The target is TorD, a cytoplasmic chaperone from Rubrivivax. Its site combines helices bearing leucines and charged side chains with a largely hydrophobic loop at the C-terminal end of the chain shown. The binder is a nanobody, numbered sequentially rather than by an antibody scheme. All structures and outcomes here are computed, not measured.

Target sequence: MSEMQVHNGDEAPTRAALWALLARVVIERPTPQWLDELDTELATVEAGRPLAPQLSGLLVALRKSRRHPGGATVLAVDRTRLLSMVMHGETLSPPCESAALGAAPGGDRVLDVLRSYREAGYEAMAALGAPDHLGNELRFVAHLCRLEGEALAAGDAAAAQRWRAQQLRFLSRHVLAWVPAHCEQLAAKAATGYYAAAAVLIGRACKLALDELDPFTPMIPVAA

Starting nanobody: QVQLQESGGGLVQPGGSLRLSCAASGYTFEYFRMNWVRQAPGEGREWVSGISWDGSSTFYADSVKGRFTIARDNVKNTLYLLMDSLKSDDTAVYYCARPQYEIYDNPYAVYWGQGTQVTVSS

Modelled complex:
């Protein structure tokens, strides 16, 4: 009955929707159609939920961009600078785990990402240019949350727990290893308020993620 | 590798105060919830208090609520427990703790520090 047993946003479908939104903000080209869809989704965000300030900040930035002639084109240029796999020179690494950490693209880190995807039946989007691209890793977290929710709906608590464990593992080993730091760089280097706000939102969501999943207390195991 | 090192324990009289510290290294401290857990002689470990990654939420066992205050300094990578109004029942080894989310089969396995002894003389 402690406060640790009540987690806002802990429901798997709600978490899946958030992570899917974060992934799409990275993945989708900022066409007028996508920006309108995103505006609609962000406008329904409740003021009291976790990340409400960051979601509101993204909505404000989105609406400023939509008011200017050629705003979608300006966003598209900024997206290419920030989120394509094209080499960014000395100012920003390509947006993938291996590049951000200085690890080999065929090395153990990327192999572990691919193993995690295979174990959960996730197929990386080849269009992103790398399996460890920011968009793929965020989309994979959404995939794991969805699997947990489906297992719960089917009454399979053991499977749900295994998918939750994979969320904890993938977040701590992969996403948190590079994404918050990379998002600080993206926010600093973004030419648009939209991508700066998106980077802040994604970074904050990553930092909150383990807290939302951790049932640590009062369920800490007694040591033998 | 993850390392947690507690300090600040000692001997105090009932009603006294102590301030415990836990120095964390080997991981990005600010990304993780941190906890205090205690173990009295001959007993199992009992959760005492927890604090969210950014310090915005704090949680307490009923046995210590109102007497203990948890805090963290994410710049210094340090966790704190301010203990006031100490009772003989608070005598225990105190540990800071972080779950080992990295373990595939048991993400609830826990990193522990070496512990620091708190003794409240009755």
């Amino acid at each position: 009955m402690s406060e640790m047993q009540v987690h806002n946003g802990d429901e798997a479908p709600t978490r899946a929707a958030l992570w899917a939104l974060l992934a799409r903000v990275v993945i989708e080209r900022p066409t007028p159609q996508w920006l309108d869809e995103l505006d609609t989704e962000l406008a329904t965000v409740e003021a009291g939920r976790p990340l409400a300030p960051q979601l509101s900040g993204l909505l404000v930035a989105l609406r400023k961009s939509r008011r200017h002639p050629g705003g979608a084109t300006v966003l598209a240029v900024d997206r290419t600078r920030l989120l394509s796999m094209v080499m960014h020179g000395e100012t920003l690494s390509p947006p993938c785990e291996s590049a951000a950490l200085g690890a080999a693209p065929g090395g153990d880190r990327v192999l572990d990402v691919l193993r995690s995807y295979r174990e959960a039946g996730y197929e990386a989007m080849a269009a992103l240019g790398a399996p460890d691209h920011l968009g793929n890793e965020l989309r994979f977290v959404a995939h794991l949350c969805r699997l947990e929710g489906e297992a719960l709906a089917a009454g399979d608590a053991a499977a749900a727990q295994r998918w939750r464990a994979q969320q904890l593992r993938f977040l701590s080993r992969h996403v948190l290893a590079w994404v918050p730091a990379h998002c600080e760089q993206l926010a600093a280097k973004a030419a648009t308020g939209y991508y700066a706000a998106a980077a802040v939102l994604i970074g904050r969501a990553c930092k909150l993620a383990l807290d939302e999943l951790d049932p640590f207390t009062p369920m800490i195991p007694v040591a033998a | 590798q993850v390392q947690l090192q507690e300090s600040g324990g000692g001997l105090v009289q009932p009603g006294g105060s102590l301030r415990l510290s836990c120095a964390a290294s080997g991981y990005t401290f600010e990304y993780f919830r941190m906890n205090w857990v205690r173990q009295a002689p001959g007993e199992g470990r009992e959760w005492v208090s927890g604090i969210s990654w950014d310090g915005s939420s704090t949680f307490y066992a009923d046995s210590v609520k109102g007497r203990f205050t948890i805090a963290r300094d994410n710049v210094k990578n340090t966790l704190y427990l301010l203990m006031d109004s100490l009772k003989s029942d608070d005598t225990a080894v105190y540990y800071c703790a972080r779950p080992q989310y990295e373990i595939y089969d048991n993400p609830y396995a826990v990193y522990w520090g070496q512990g620091t002894q708190v003794t409240v003389s009755s």

Each variant is compared with the template, the best design so far, which is initially the starting nanobody.

Y101F/Y108L, in CDR3, is predicted to weaken binding. In the template, Y101 lies against target L168, L210 and D214 and hydrogen-bonds to D214, while Y108 hydrogen-bonds to target Q161. Both swaps remove a hydroxyl, so lost hydrogen bonds are a plausible cause, though the variant cannot be placed reliably on the target.

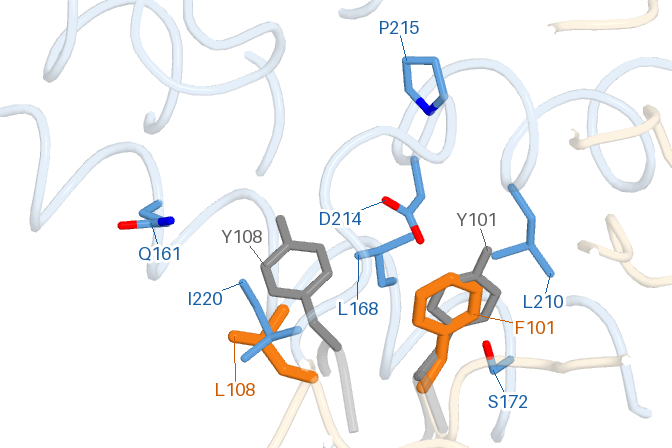
Y101F/Y108L near target Q161, L168, L210 and D214, with old side chains gray, new ones orange and target residues blue. Only one of the repeated predictions is pictured each time, with dashes for its possible hydrogen bonds; the description keeps to bonds found in a majority of the models.

With N35W/P99L, computed binding goes down. N35 in CDR1 and P99 in CDR3 both touch F216 in the target loop. The replacements are larger and more hydrophobic and may crowd that ring, but their positions are uncertain.

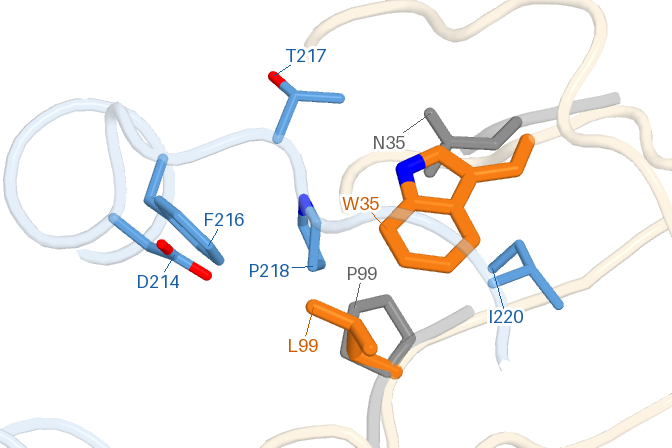
N35W/P99L with target D214, F216 and I220.

Y31R/W53A is predicted to destabilize the complex. Y31 in CDR1 rests on target L176, P180 and K207, and W53 in CDR2 covers target R204, K207 and L208. Aromatic rings suit these nonpolar side chains and the aliphatic stems of lysine and arginine. No dependable model emerges, but alanine probably gives up packing, and arginine would bring positive charge to a basic patch.

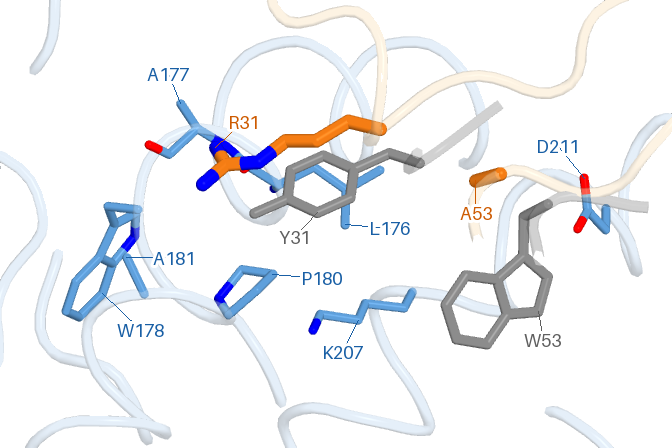
Y31R/W53A with target L176, P180 and K207.

The CDR3 variant E102S/Y108T is expected to be a weaker binder. E102 only grazes target R169 and S172, although its charge may complement the arginine. Threonine is probably too short to keep the hydrogen bond from Y108 to target Q161. With the new geometry unresolved, either swap could be responsible.

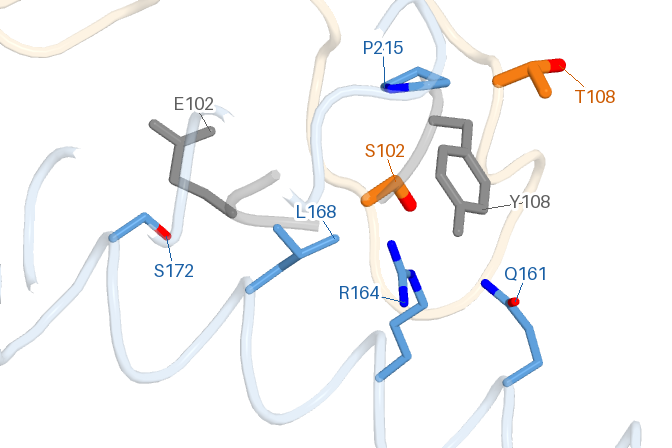
E102S/Y108T with target Q161, R164, L168 and S172.

Computed binding falls with T58S/R98S. Neither T58 in CDR2 nor R98 in CDR3 touches the target consistently, and the variant has no clear binding mode, so the contacts do not explain this result.

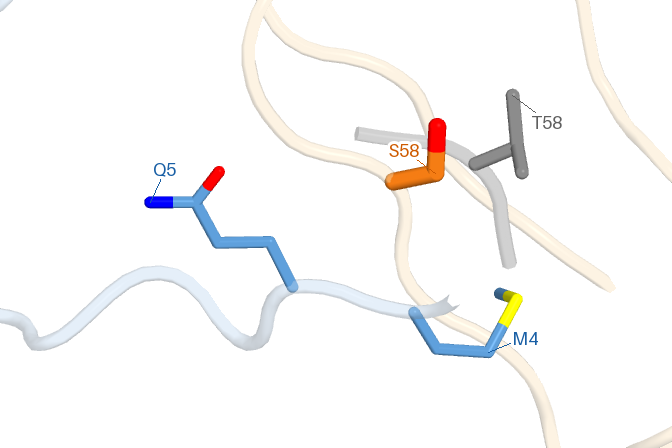
T58S with target M4 and Q5.

T58K/Y101I is predicted to weaken binding. The lysine adds charge at a position with no lasting target contact. Isoleucine keeps position 101 hydrophobic but has neither a flat ring for target L168 and L210 nor a hydroxyl for D214. That may be the cost, although the model is too uncertain to show it.

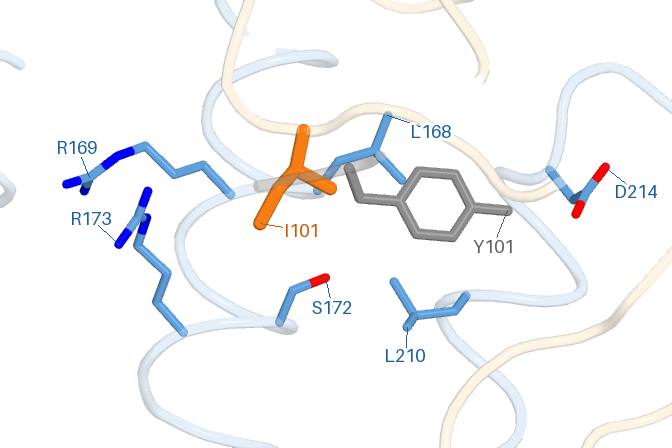
Y101I with target L168, S172, L210 and D214.

For N35D/T58S, computed binding goes down. Aspartate preserves the shape of N35 but would put a charge against target F216, where shedding water could be costly. This is tentative, since the variant docks ambiguously and also lacks the methyl group of T58.

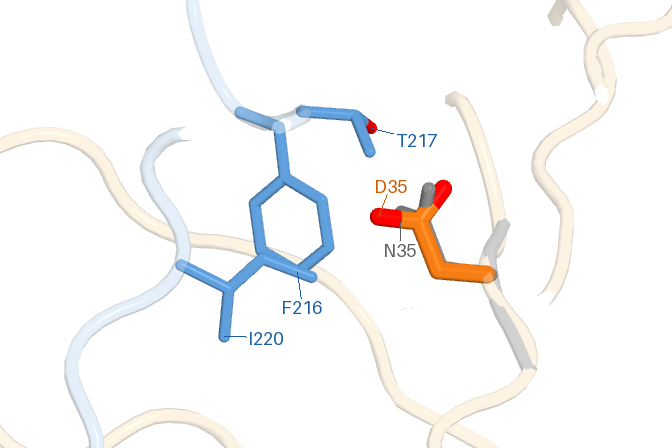
N35D laid onto the template's pose, with target F216, T217 and I220.

R33N/Y101H is predicted to destabilize the complex. R33 in CDR1 forms salt bridges with target D211 and D214 and hydrogen-bonds to the D211 backbone. Neutral asparagine cannot supply that charge, and histidine has less reach than Y101. The hold on this acidic patch may suffer from both swaps, though the new contacts cannot be assigned.

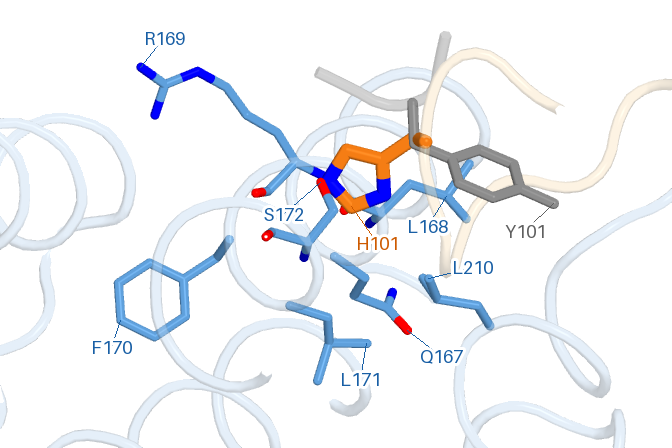
Y101H laid onto the template's pose, with target L168, S172 and L210.

G50Y/V110H is predicted to strengthen binding. G50 in CDR2 has no side chain to offer, whereas tyrosine lays a ring against target F216. In CDR3, V110 also touches F216, but its replacement H110 meets target P221 and makes backbone-to-backbone hydrogen bonds with V222 and A224.

The whole nanobody shifts. Its F32 and Y101 gain packing against target S172, and framework V37 reaches target P221, while the salt bridges from E30 to target K207 and from R33 to target D211 are lost. Fuller engagement of the loop seems to outweigh those losses, though neither swap can be credited alone. This variant becomes the template.

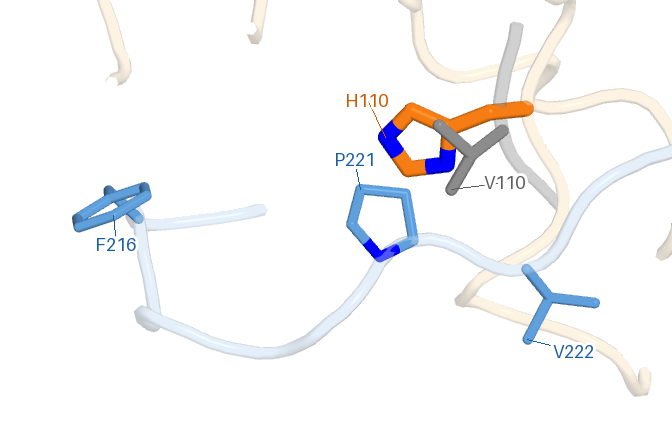
V110H with target F216, P221 and V222.

Y31N/W53H is expected to be a much weaker binder. Smaller, more polar residues replace the rings that cover the helical surface around target L176, P180, K207 and L208. Where they would sit is unclear, but the result agrees with Y31R/W53A in suggesting that this surface needs at least one of the large aromatics.

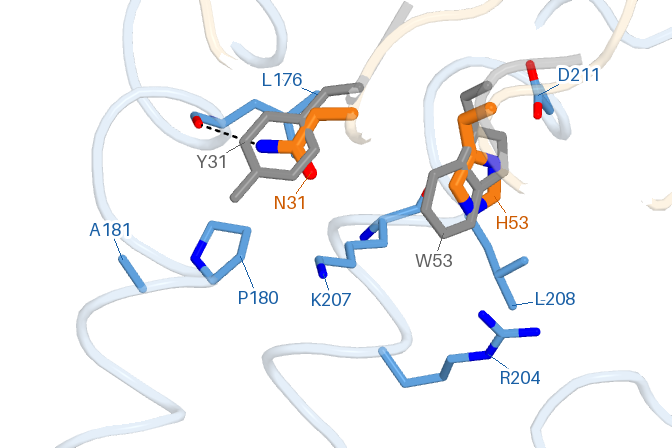
Y31N/W53H with target L176, P180, K207 and L208.

With P99R/Q100N in CDR3, computed binding goes up. In the shifted template P99 no longer keeps a target contact, whereas R99 lies against target D214 and forms a salt bridge with it. Position 100 only brushes target A224 before and after. The new charge pair is the likelier explanation, although the swaps are not tested separately. Both enter the template.

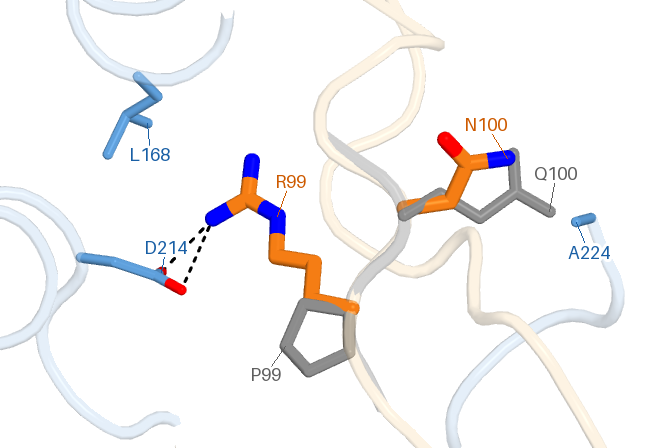
P99R/Q100N with target L168, D214 and A224.

Y50T/N100V is predicted to destabilize the complex severely. Threonine is unlikely to cover target F216 as Y50 does, and valine puts a branched side chain into CDR3 where N100 scarcely reaches target A224. Lost aromatic packing is plausible, but without a trustworthy structure, a change in CDR3 shape is also possible.

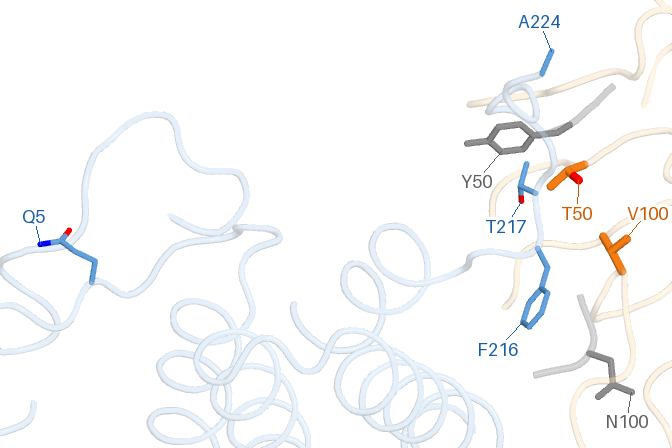
Y50T/N100V with target F216, T217 and A224.

For Y31H/R99H, computed binding drops sharply. Histidine offers less surface than Y31 to target L176, P180 and K207. Being short and mostly neutral, it is also a poor substitute for R99 in the salt bridge with target D214. Both losses may contribute, though the variant's placement remains in doubt.

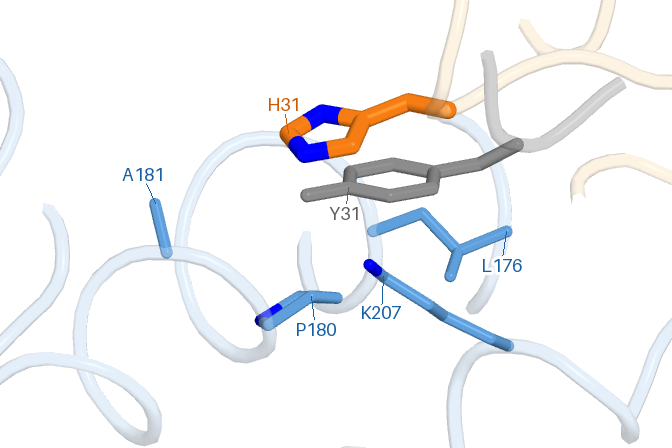
Y31H with target L176, P180, A181 and K207.

R33K/F59Q is predicted to stabilize the complex. Lysine preserves both the salt bridge that R33 makes with target D214 and the hydrogen bond to that residue's backbone. In CDR2, F59 has no persistent partner, but Q59 settles against target F216. Elsewhere, the nanobody's T28 gains contact with target A177. The benefit may come from added packing with the charge pair intact, and both swaps are kept.

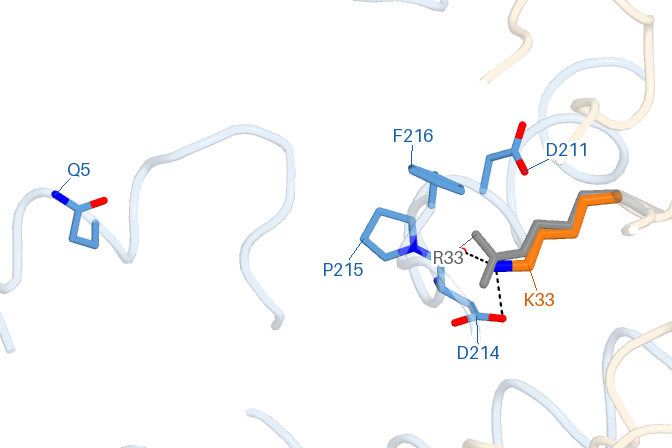
R33K with target D211, D214, P215 and F216.

The best design is therefore R33K/G50Y/F59Q/P99R/Q100N/V110H. It is expected to be a far stronger binder than the start, and its interface is modelled with confidence.

Final nanobody: QVQLQESGGGLVQPGGSLRLSCAASGYTFEYFKMNWVRQAPGEGREWVSYISWDGSSTQYADSVKGRFTIARDNVKNTLYLLMDSLKSDDTAVYYCARRNYEIYDNPYAHYWGQGTQVTVSS

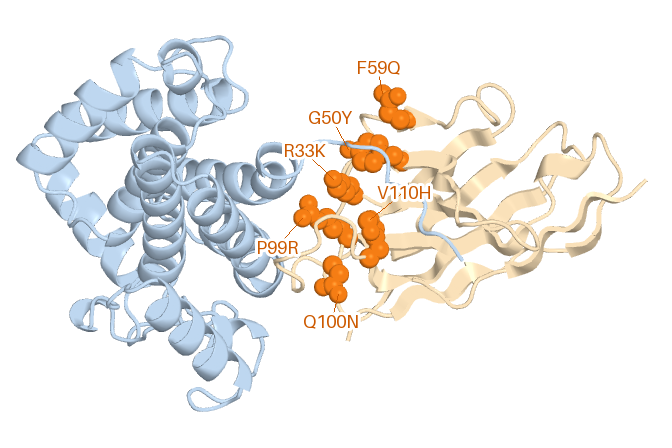
The whole final complex, with the target pale blue, the nanobody pale orange and side chains that differ from the start as orange spheres.

On the target's helices, the predictions favor large aromatics: Y31 over L176, P180 and K207, W53 over K207 and L208, and Y101 against L168 and S172. Around target D214, they favor long, positive side chains at nanobody positions 33 and 99, together with a hydrogen bond from Y101. Nearby, the nanobody's acidic E102 pairs with target R169 and R173.

Along the target's loop, they favor broad packing. In the final model, the nanobody's W47, Y50 and Q59 surround target F216, its V37, W47, H110 and W112 meet target M219, and its Y108 lies on target I220.

The changes to avoid, as far as paired swaps can show, are shrinking the interface aromatics, removing the positive charges beside target D214, and placing bulk or negative charge at nanobody position 35.